Engineer: Which surface of the target does this binder cover? The target is a bacterial peptidyl-prolyl cis-trans isomerase, and the binder is a small protein with two helices joined by a loop.
Target sequence: MPKQAILHTNRGAITVDLFPDHAPETVANFTGLATGEKSYDDGRGRSGPFYDGLVFHRIIDGFMIQGGCPTGTGTGGPGYTFKDEPHPELTFDKPYLLAMANAGPGTNGSQFFITVGKTPWLNFKHTIFGEVADQAGREIVDAIGKAPTGPGDRPLEDVVIERLEVVDN
Starting binder: DKEREEKLEKLYDLYKDLKESMIILAELLEYMRGNGNDDDDEDELKMMIYFAKKIIATIEEMIEVLEEMEE

Analyst: It covers a mixed patch. Target strands supply Arg58, Ile60, Phe63 and Asp153, a short helix supplies Pro120 and Trp121, and loops add Thr75 and Lys125. On the binder's helix 1, Glu20 pairs with Arg58, Glu30 pairs with Lys125, and Leu28 and Tyr31 lie against Trp121. On helix 2, Met47 and Phe51 cover Phe63, while Tyr50 and Lys54 reach Asp153. All of this is modelled, and every shift in binding we discuss is a prediction, not a measurement.

Engineer: Round one is in the loop between the helices. Tell me plainly whether aspartate 39 to glutamate helps or harms predicted binding.

Analyst: Neither, really; predicted binding is about level. Asp39 has no steady contact with the target, and neither does Glu39. The swap also keeps the negative charge, so little probably changes. The baseline stays as it is.

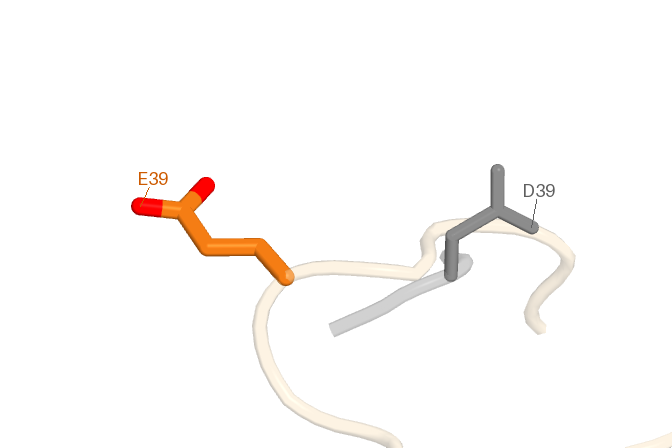
Aspartate 39 to glutamate, with the old side chain gray and the new one orange; no target residue, which would be blue, is close enough to be drawn. Only one of the repeated predictions is pictured each time, with dashes for its possible hydrogen bonds; the text follows the consensus of the predictions, so the two can differ.

Engineer: Next, helix 1. Can I order serine 21 to aspartate without worrying about losing binding?

Analyst: Yes, binding is expected to hold steady, though not improve. Ser21 has no steady contact, whereas Asp21 forms a salt bridge with the target's Arg58. It also sits near the target's Asp153, and that like charge may offset the gain. The baseline is unchanged.

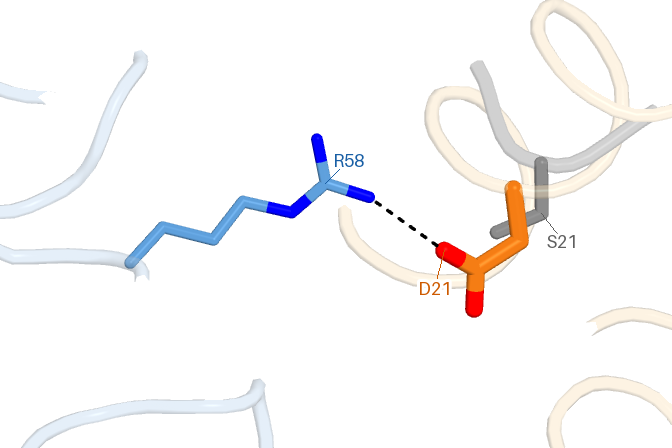
Serine 21 to aspartate, shown with the target's Arg58.

Engineer: Real talk, is the pair glutamate 30 to phenylalanine and phenylalanine 51 to tryptophan bad news for binding?

Analyst: Yes, predicted binding suffers badly. Glu30 has a salt bridge with the target's Lys125, and Phe51 packs against Ile60 and Phe63. With both swapped, the model can't place the binder reliably, so there are no new contacts to read. Losing a charge partner for Lys125 may contribute, but the swaps come together and neither can be blamed alone. The pair is dropped.

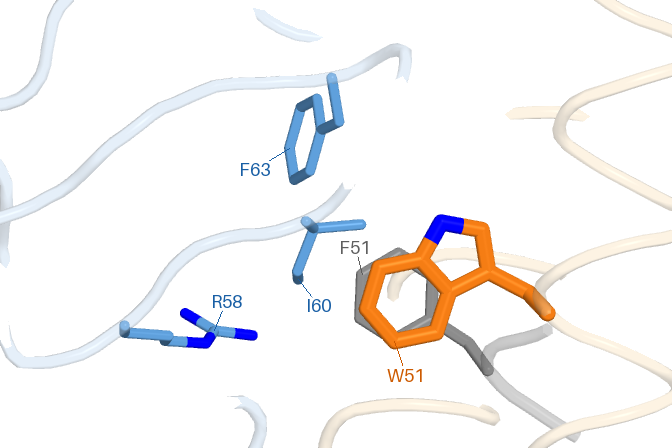
Phenylalanine 51 to tryptophan, shown with the target's Arg58, Ile60 and Phe63.

Engineer: True or false: tyrosine 31 to methionine with lysine 54 to histidine would cost the binder some of its predicted binding.

Analyst: True, a plain loss is predicted. Tyr31 lies against the target's Pro120 and Trp121, and Lys54 has a salt bridge with Asp153. The new pose is too uncertain to show what replaces them. Methionine gives up an aromatic ring and histidine is a weaker base, but this round can't separate the two. The baseline stands.

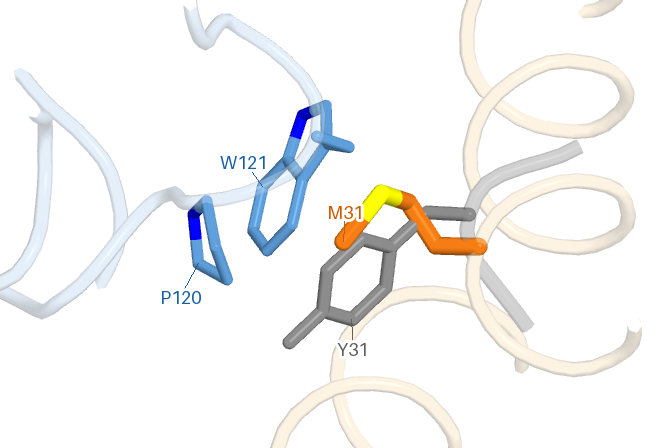
Tyrosine 31 to methionine, shown with the target's Pro120 and Trp121.

Engineer: Tell me plainly whether isoleucine 24 to aspartate plus glutamate 27 to phenylalanine helps or harms predicted binding.

Analyst: Helps, by a clear predicted margin. Ile24 only grazes Arg58 and Trp121, while Asp24 forms a salt bridge with Arg58. Glu27 touches Lys125; Phe27 keeps that contact and adds Trp121. An acid facing an arginine and an aromatic beside a tryptophan both look like sensible matches, though the credit is shared. Both swaps join the baseline.

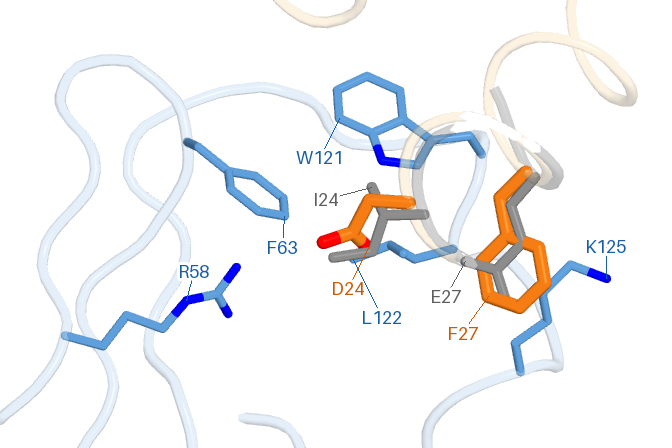
Isoleucine 24 to aspartate and glutamate 27 to phenylalanine, shown with the target's Arg58, Phe63, Trp121, Leu122 and Lys125.

Engineer: Can I order aspartate 43 to valine, on helix 2, without worrying about losing binding?

Analyst: No, binding likely drops. Neither Asp43 nor Val43 has a steady contact with the target. Lys54 loses its packing against Asp153, but the contacts don't really explain the result. Asp43 stays.

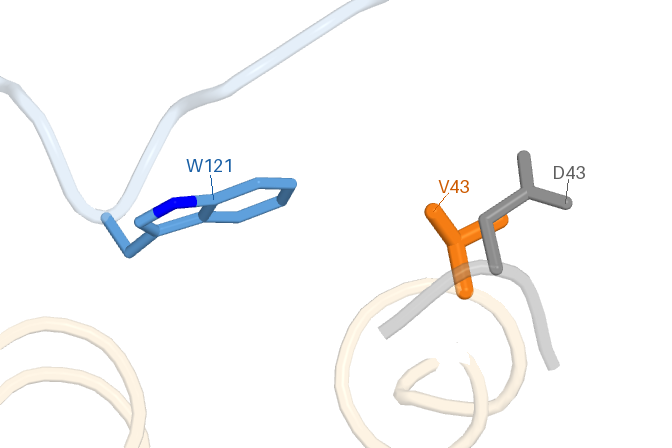
Aspartate 43 to valine, shown with the target's Trp121.

Engineer: Real talk, is glutamate 44 to leucine with tyrosine 50 to asparagine bad news for binding?

Analyst: Yes, predicted binding suffers. Leu44 still packs on Trp121, as Glu44 does. Tyr50, however, packs on Ile60 and hydrogen-bonds to Asp153, while Asn50 just grazes Ile60. Phe51 loses Ile60 too, though Lys54 gains it. The smaller asparagine probably covers less, but the two swaps aren't tested apart. The baseline holds.

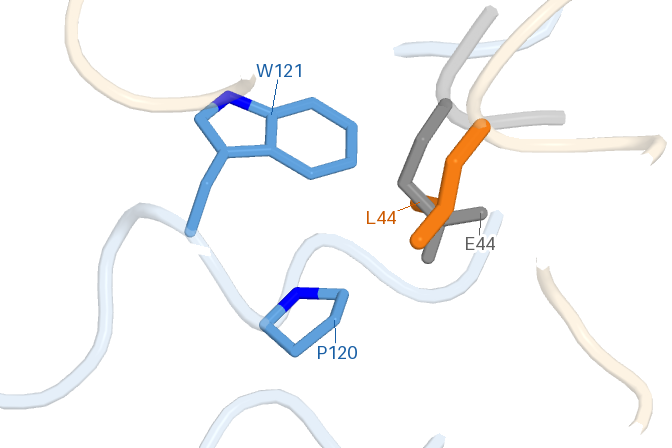
Glutamate 44 to leucine, shown with the target's Pro120 and Trp121.

Engineer: True or false: leucine 28 to alanine would cost the binder some of its predicted binding.

Analyst: True, binding is predicted to fall. Both Leu28 and Ala28 touch Trp121, but alanine is much smaller and likely covers less of that large ring. Phe51 also loses its packing on Ile60. Leu28 stays.

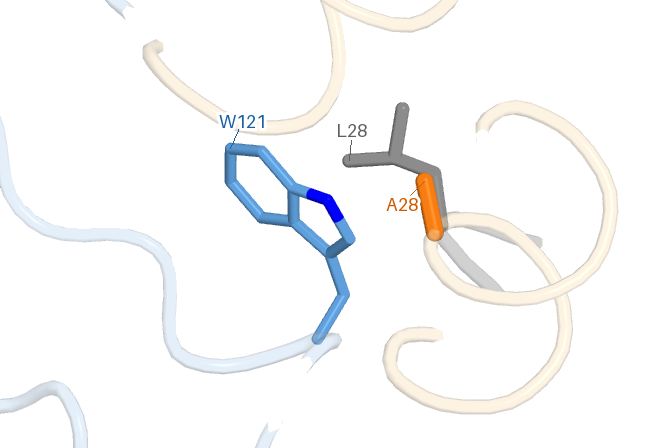
Leucine 28 to alanine, shown with the target's Trp121.

Engineer: Tell me plainly whether lysine 54 to tryptophan helps or harms predicted binding.

Analyst: Harms, and the predicted drop is large. Lys54 sits close to Arg58, a like charge, yet it pairs with Asp153. Tryptophan has no charge to offer Asp153, which may be the problem. The model finds no dependable pose for the variant, so its contacts can't settle it. Lys54 stays.

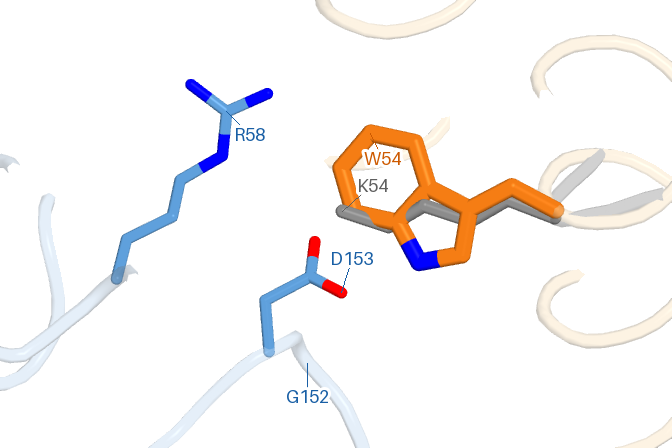
Lysine 54 to tryptophan, with the variant laid onto the earlier design's pose, shown with the target's Arg58, Gly152 and Asp153.

Engineer: Can I order methionine 47 to phenylalanine without worrying about losing binding?

Analyst: Yes, binding is predicted to improve. Met47 packs on Phe63 and Trp121. Phe47 keeps both and adds Gly62, so an aromatic side chain seems to suit this aromatic spot. Phe47 joins the baseline.

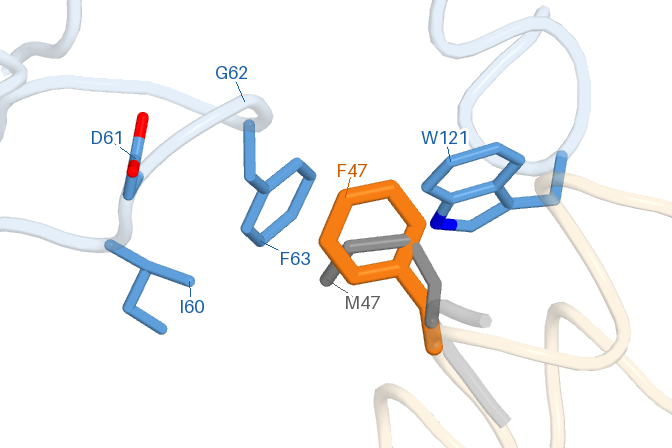
Methionine 47 to phenylalanine, shown with the target's Ile60, Asp61, Gly62, Phe63 and Trp121.

Engineer: Real talk, is lysine 16 to asparagine bad news for binding?

Analyst: No, it's neutral news: predicted binding is about the same. Lys16 touches Gly74 and Thr75 in a target loop, while the shorter Asn16 keeps only Thr75. That lost contact appears to matter little here. Lys16 stays in the baseline.

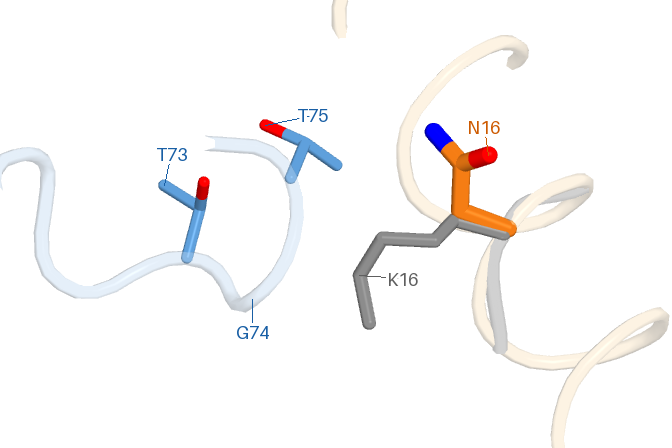
Lysine 16 to asparagine, shown with the target's Thr73, Gly74 and Thr75.

Engineer: True or false: aspartate 13 to isoleucine, near the same loop, would cost the binder some of its predicted binding.

Analyst: False; it's predicted to gain binding. Asp13 has only a marginal contact with Thr75, while Ile13 packs on Thr73. A bulkier, uncharged side chain probably gives the loop more to rest on. Ile13 joins the baseline.

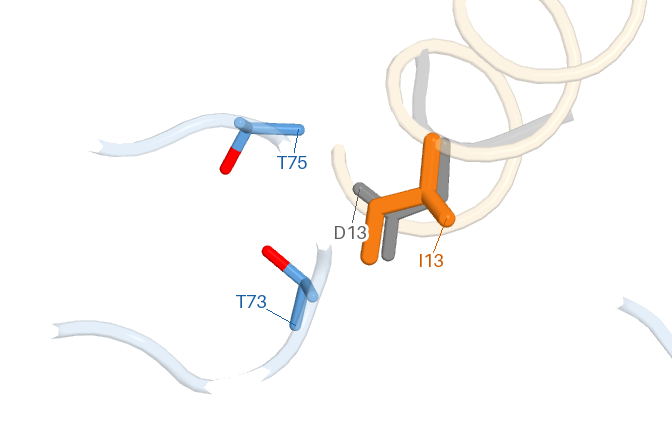
Aspartate 13 to isoleucine, shown with the target's Thr73 and Thr75.

Engineer: Back to position 51, this time alone. Tell me plainly whether phenylalanine 51 to leucine helps or harms predicted binding.

Analyst: Harms, with a large predicted loss. Phe51 packs on Ile60 and Phe63; Leu51 keeps no steady contact with the target, and Phe47 loses Gly62. Leucine is smaller and lacks the ring, which likely leaves this spot underfilled. Phe51 stays.

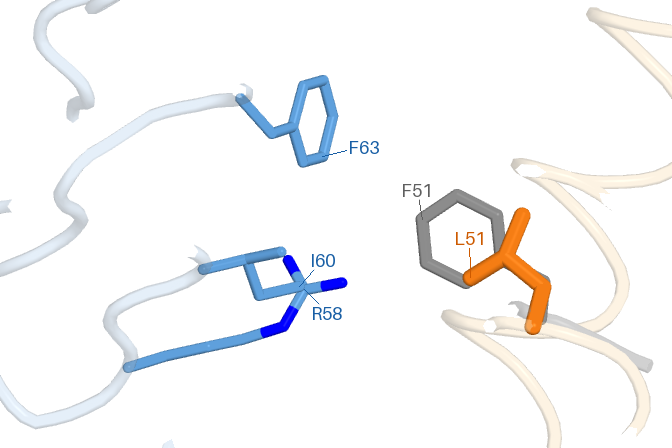
Phenylalanine 51 to leucine, shown with the target's Arg58, Ile60 and Phe63.

Engineer: Can I order phenylalanine 27 to tyrosine with tyrosine 50 to tryptophan without worrying about losing binding?

Analyst: No, binding likely drops. Tyr27 keeps Phe27's contacts with Trp121, Leu122 and Lys125. Trp50 packs on Ile60 and Asp153 but lacks Tyr50's hydrogen bond to Asp153, and Phe51 loses Ile60. The missing hydrogen bond is a plausible cause, not a proven one, since the swaps come together. The baseline stays put.

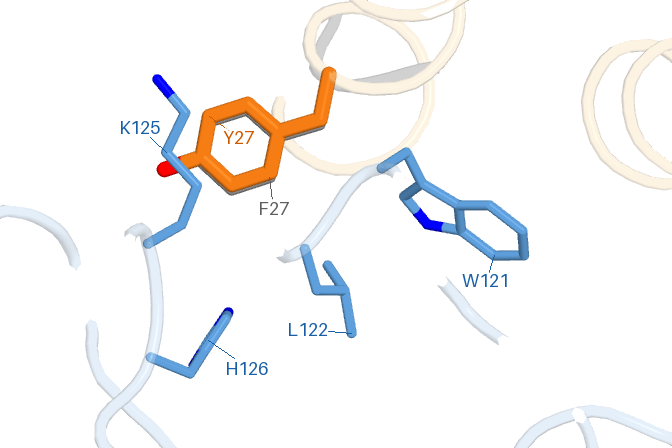
Phenylalanine 27 to tyrosine, shown with the target's Trp121, Leu122, Lys125 and His126.

Engineer: Real talk, is tyrosine 31 to methionine on its own bad news for binding?

Analyst: Yes, predicted binding suffers, so this swap is unfavorable even without the histidine at 54. Met31 still touches Pro120 and Trp121, but Glu44 lets go of Trp121. Losing the aromatic ring probably weakens the match to Trp121. Tyr31 stays.

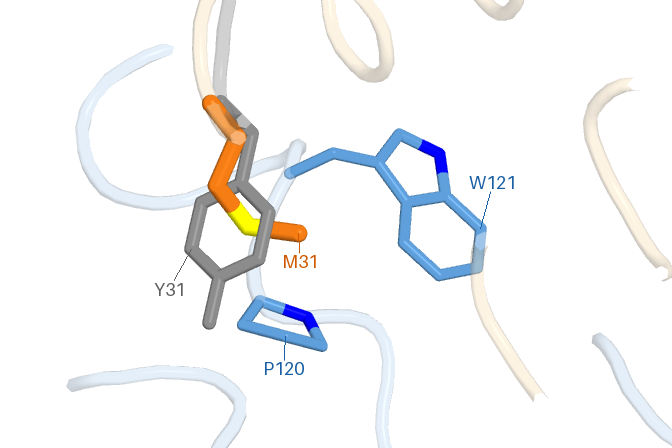
Tyrosine 31 to methionine, tested alone, shown with the target's Pro120 and Trp121.

Engineer: True or false: lysine 16 to asparagine, retried now that Ile13 is in place, would cost the binder some of its predicted binding.

Analyst: False; this time a gain is predicted. Lys16 now packs only on Thr75. Asn16 keeps that contact, and its side chain hydrogen-bonds to the backbone of Gly74. That polar contact may explain the gain. The earlier test lacked both Ile13 and this hydrogen bond, though how the two are linked isn't shown. Asn16 joins the baseline.

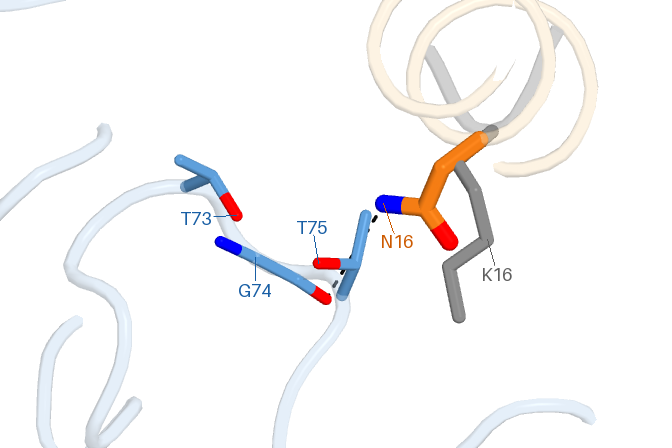
Lysine 16 to asparagine on the baseline with Ile13, shown with the target's Thr73, Gly74 and Thr75.

Engineer: Tell me plainly whether isoleucine 13 to leucine plus phenylalanine 47 to serine helps or harms predicted binding.

Analyst: Harms, and by a large predicted margin. Leu13 barely reaches Thr73. Ser47 keeps Trp121 but loses Gly62 and Phe63, and Asn16 loses its hydrogen bond to Gly74. Serine is small and polar, a likely poor stand-in for phenylalanine, but the damage can't be divided between the swaps. Neither is kept.

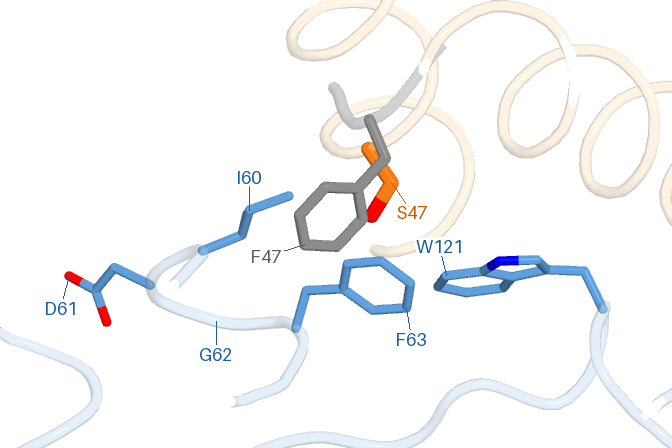
Phenylalanine 47 to serine, shown with the target's Ile60, Asp61, Gly62, Phe63 and Trp121.

Engineer: Can I order tyrosine 15 to asparagine with isoleucine 23 to glutamine without worrying about losing binding?

Analyst: Yes, binding is predicted to improve. Position 15 has no steady target contact before or after. Ile23 has none either, but Gln23 hydrogen-bonds to the target's Asn102. A polar side chain facing a polar residue is a reasonable explanation, though asparagine 15 isn't tested separately. Both swaps join the baseline.

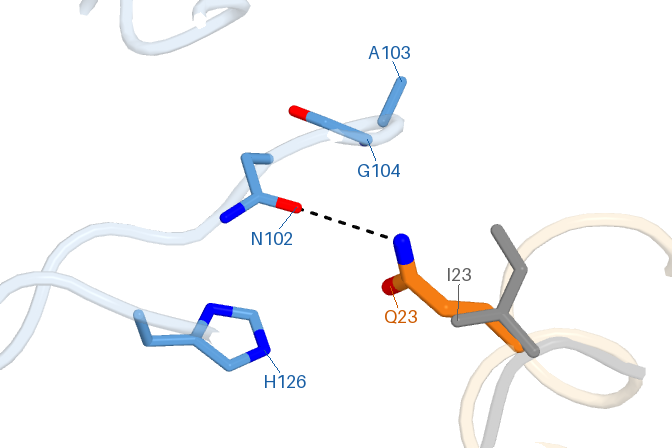
Isoleucine 23 to glutamine, shown with the target's Asn102, Ala103, Gly104 and His126.

Engineer: Real talk, is asparagine 37 to glycine, in the loop, bad news for binding?

Analyst: No, it's neutral news; predicted binding barely moves. Neither residue has a steady contact with the target, which fits the result. Asn37 stays.

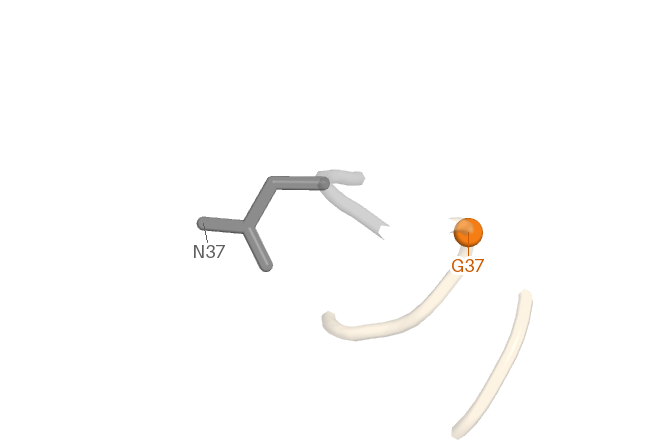
Asparagine 37 to glycine, with the old binder laid onto the new pose; no target residue is close enough to be drawn.

Engineer: Where does that leave the baseline?

Analyst: The best design is the one from the round that brings in Asn15 and Gln23. It also carries Ile13, Asn16, Asp24, Phe27 and Phe47, and its predicted binding is far better than the start's.
Final binder: DKEREEKLEKLYILNNDLKESMQDLAFLLEYMRGNGNDDDDEDELKFMIYFAKKIIATIEEMIEVLEEMEE

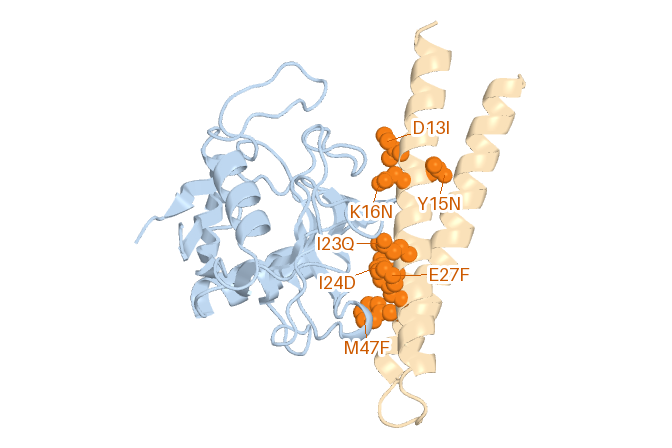
The whole final complex, with the target pale blue, the binder pale orange, and the side chains that differ from the start as orange spheres.

Engineer: So what does this target want from a binder?

Analyst: The predictions favor four things. First, aromatic and greasy cover over Phe63 and Trp121: phenylalanine at 47 and 51, leucine at 28 and tyrosine at 31. Phenylalanine at 27 fits too, though it arrives alongside Asp24. Second, charges that match: Glu20 and Asp24 face Arg58, Glu30 faces Lys125, and Lys54 faces Asp153. More charge isn't automatically better, since an extra acid at 21 gains nothing. Third, tyrosine at 50, which packs on Ile60 and hydrogen-bonds to Asp153; both replacements coincide with losses, but always beside another swap. Fourth, a good fit to the loops: isoleucine at 13 on Thr73, asparagine at 16 for Gly74 once Ile13 is there, and probably glutamine at 23 for Asn102.

Avoid shrinking Leu28, trading the rings at 31 or 51 for methionine or leucine, or putting tryptophan at 54. Treat serine at 47 and tryptophan at 51 as doubtful, since each is tested only in a pair. The connecting loop tolerates the changes tried at 37 and 39, but a lack of contact doesn't make a position free: Asp43 touches nothing steadily, and valine there is still predicted to hurt.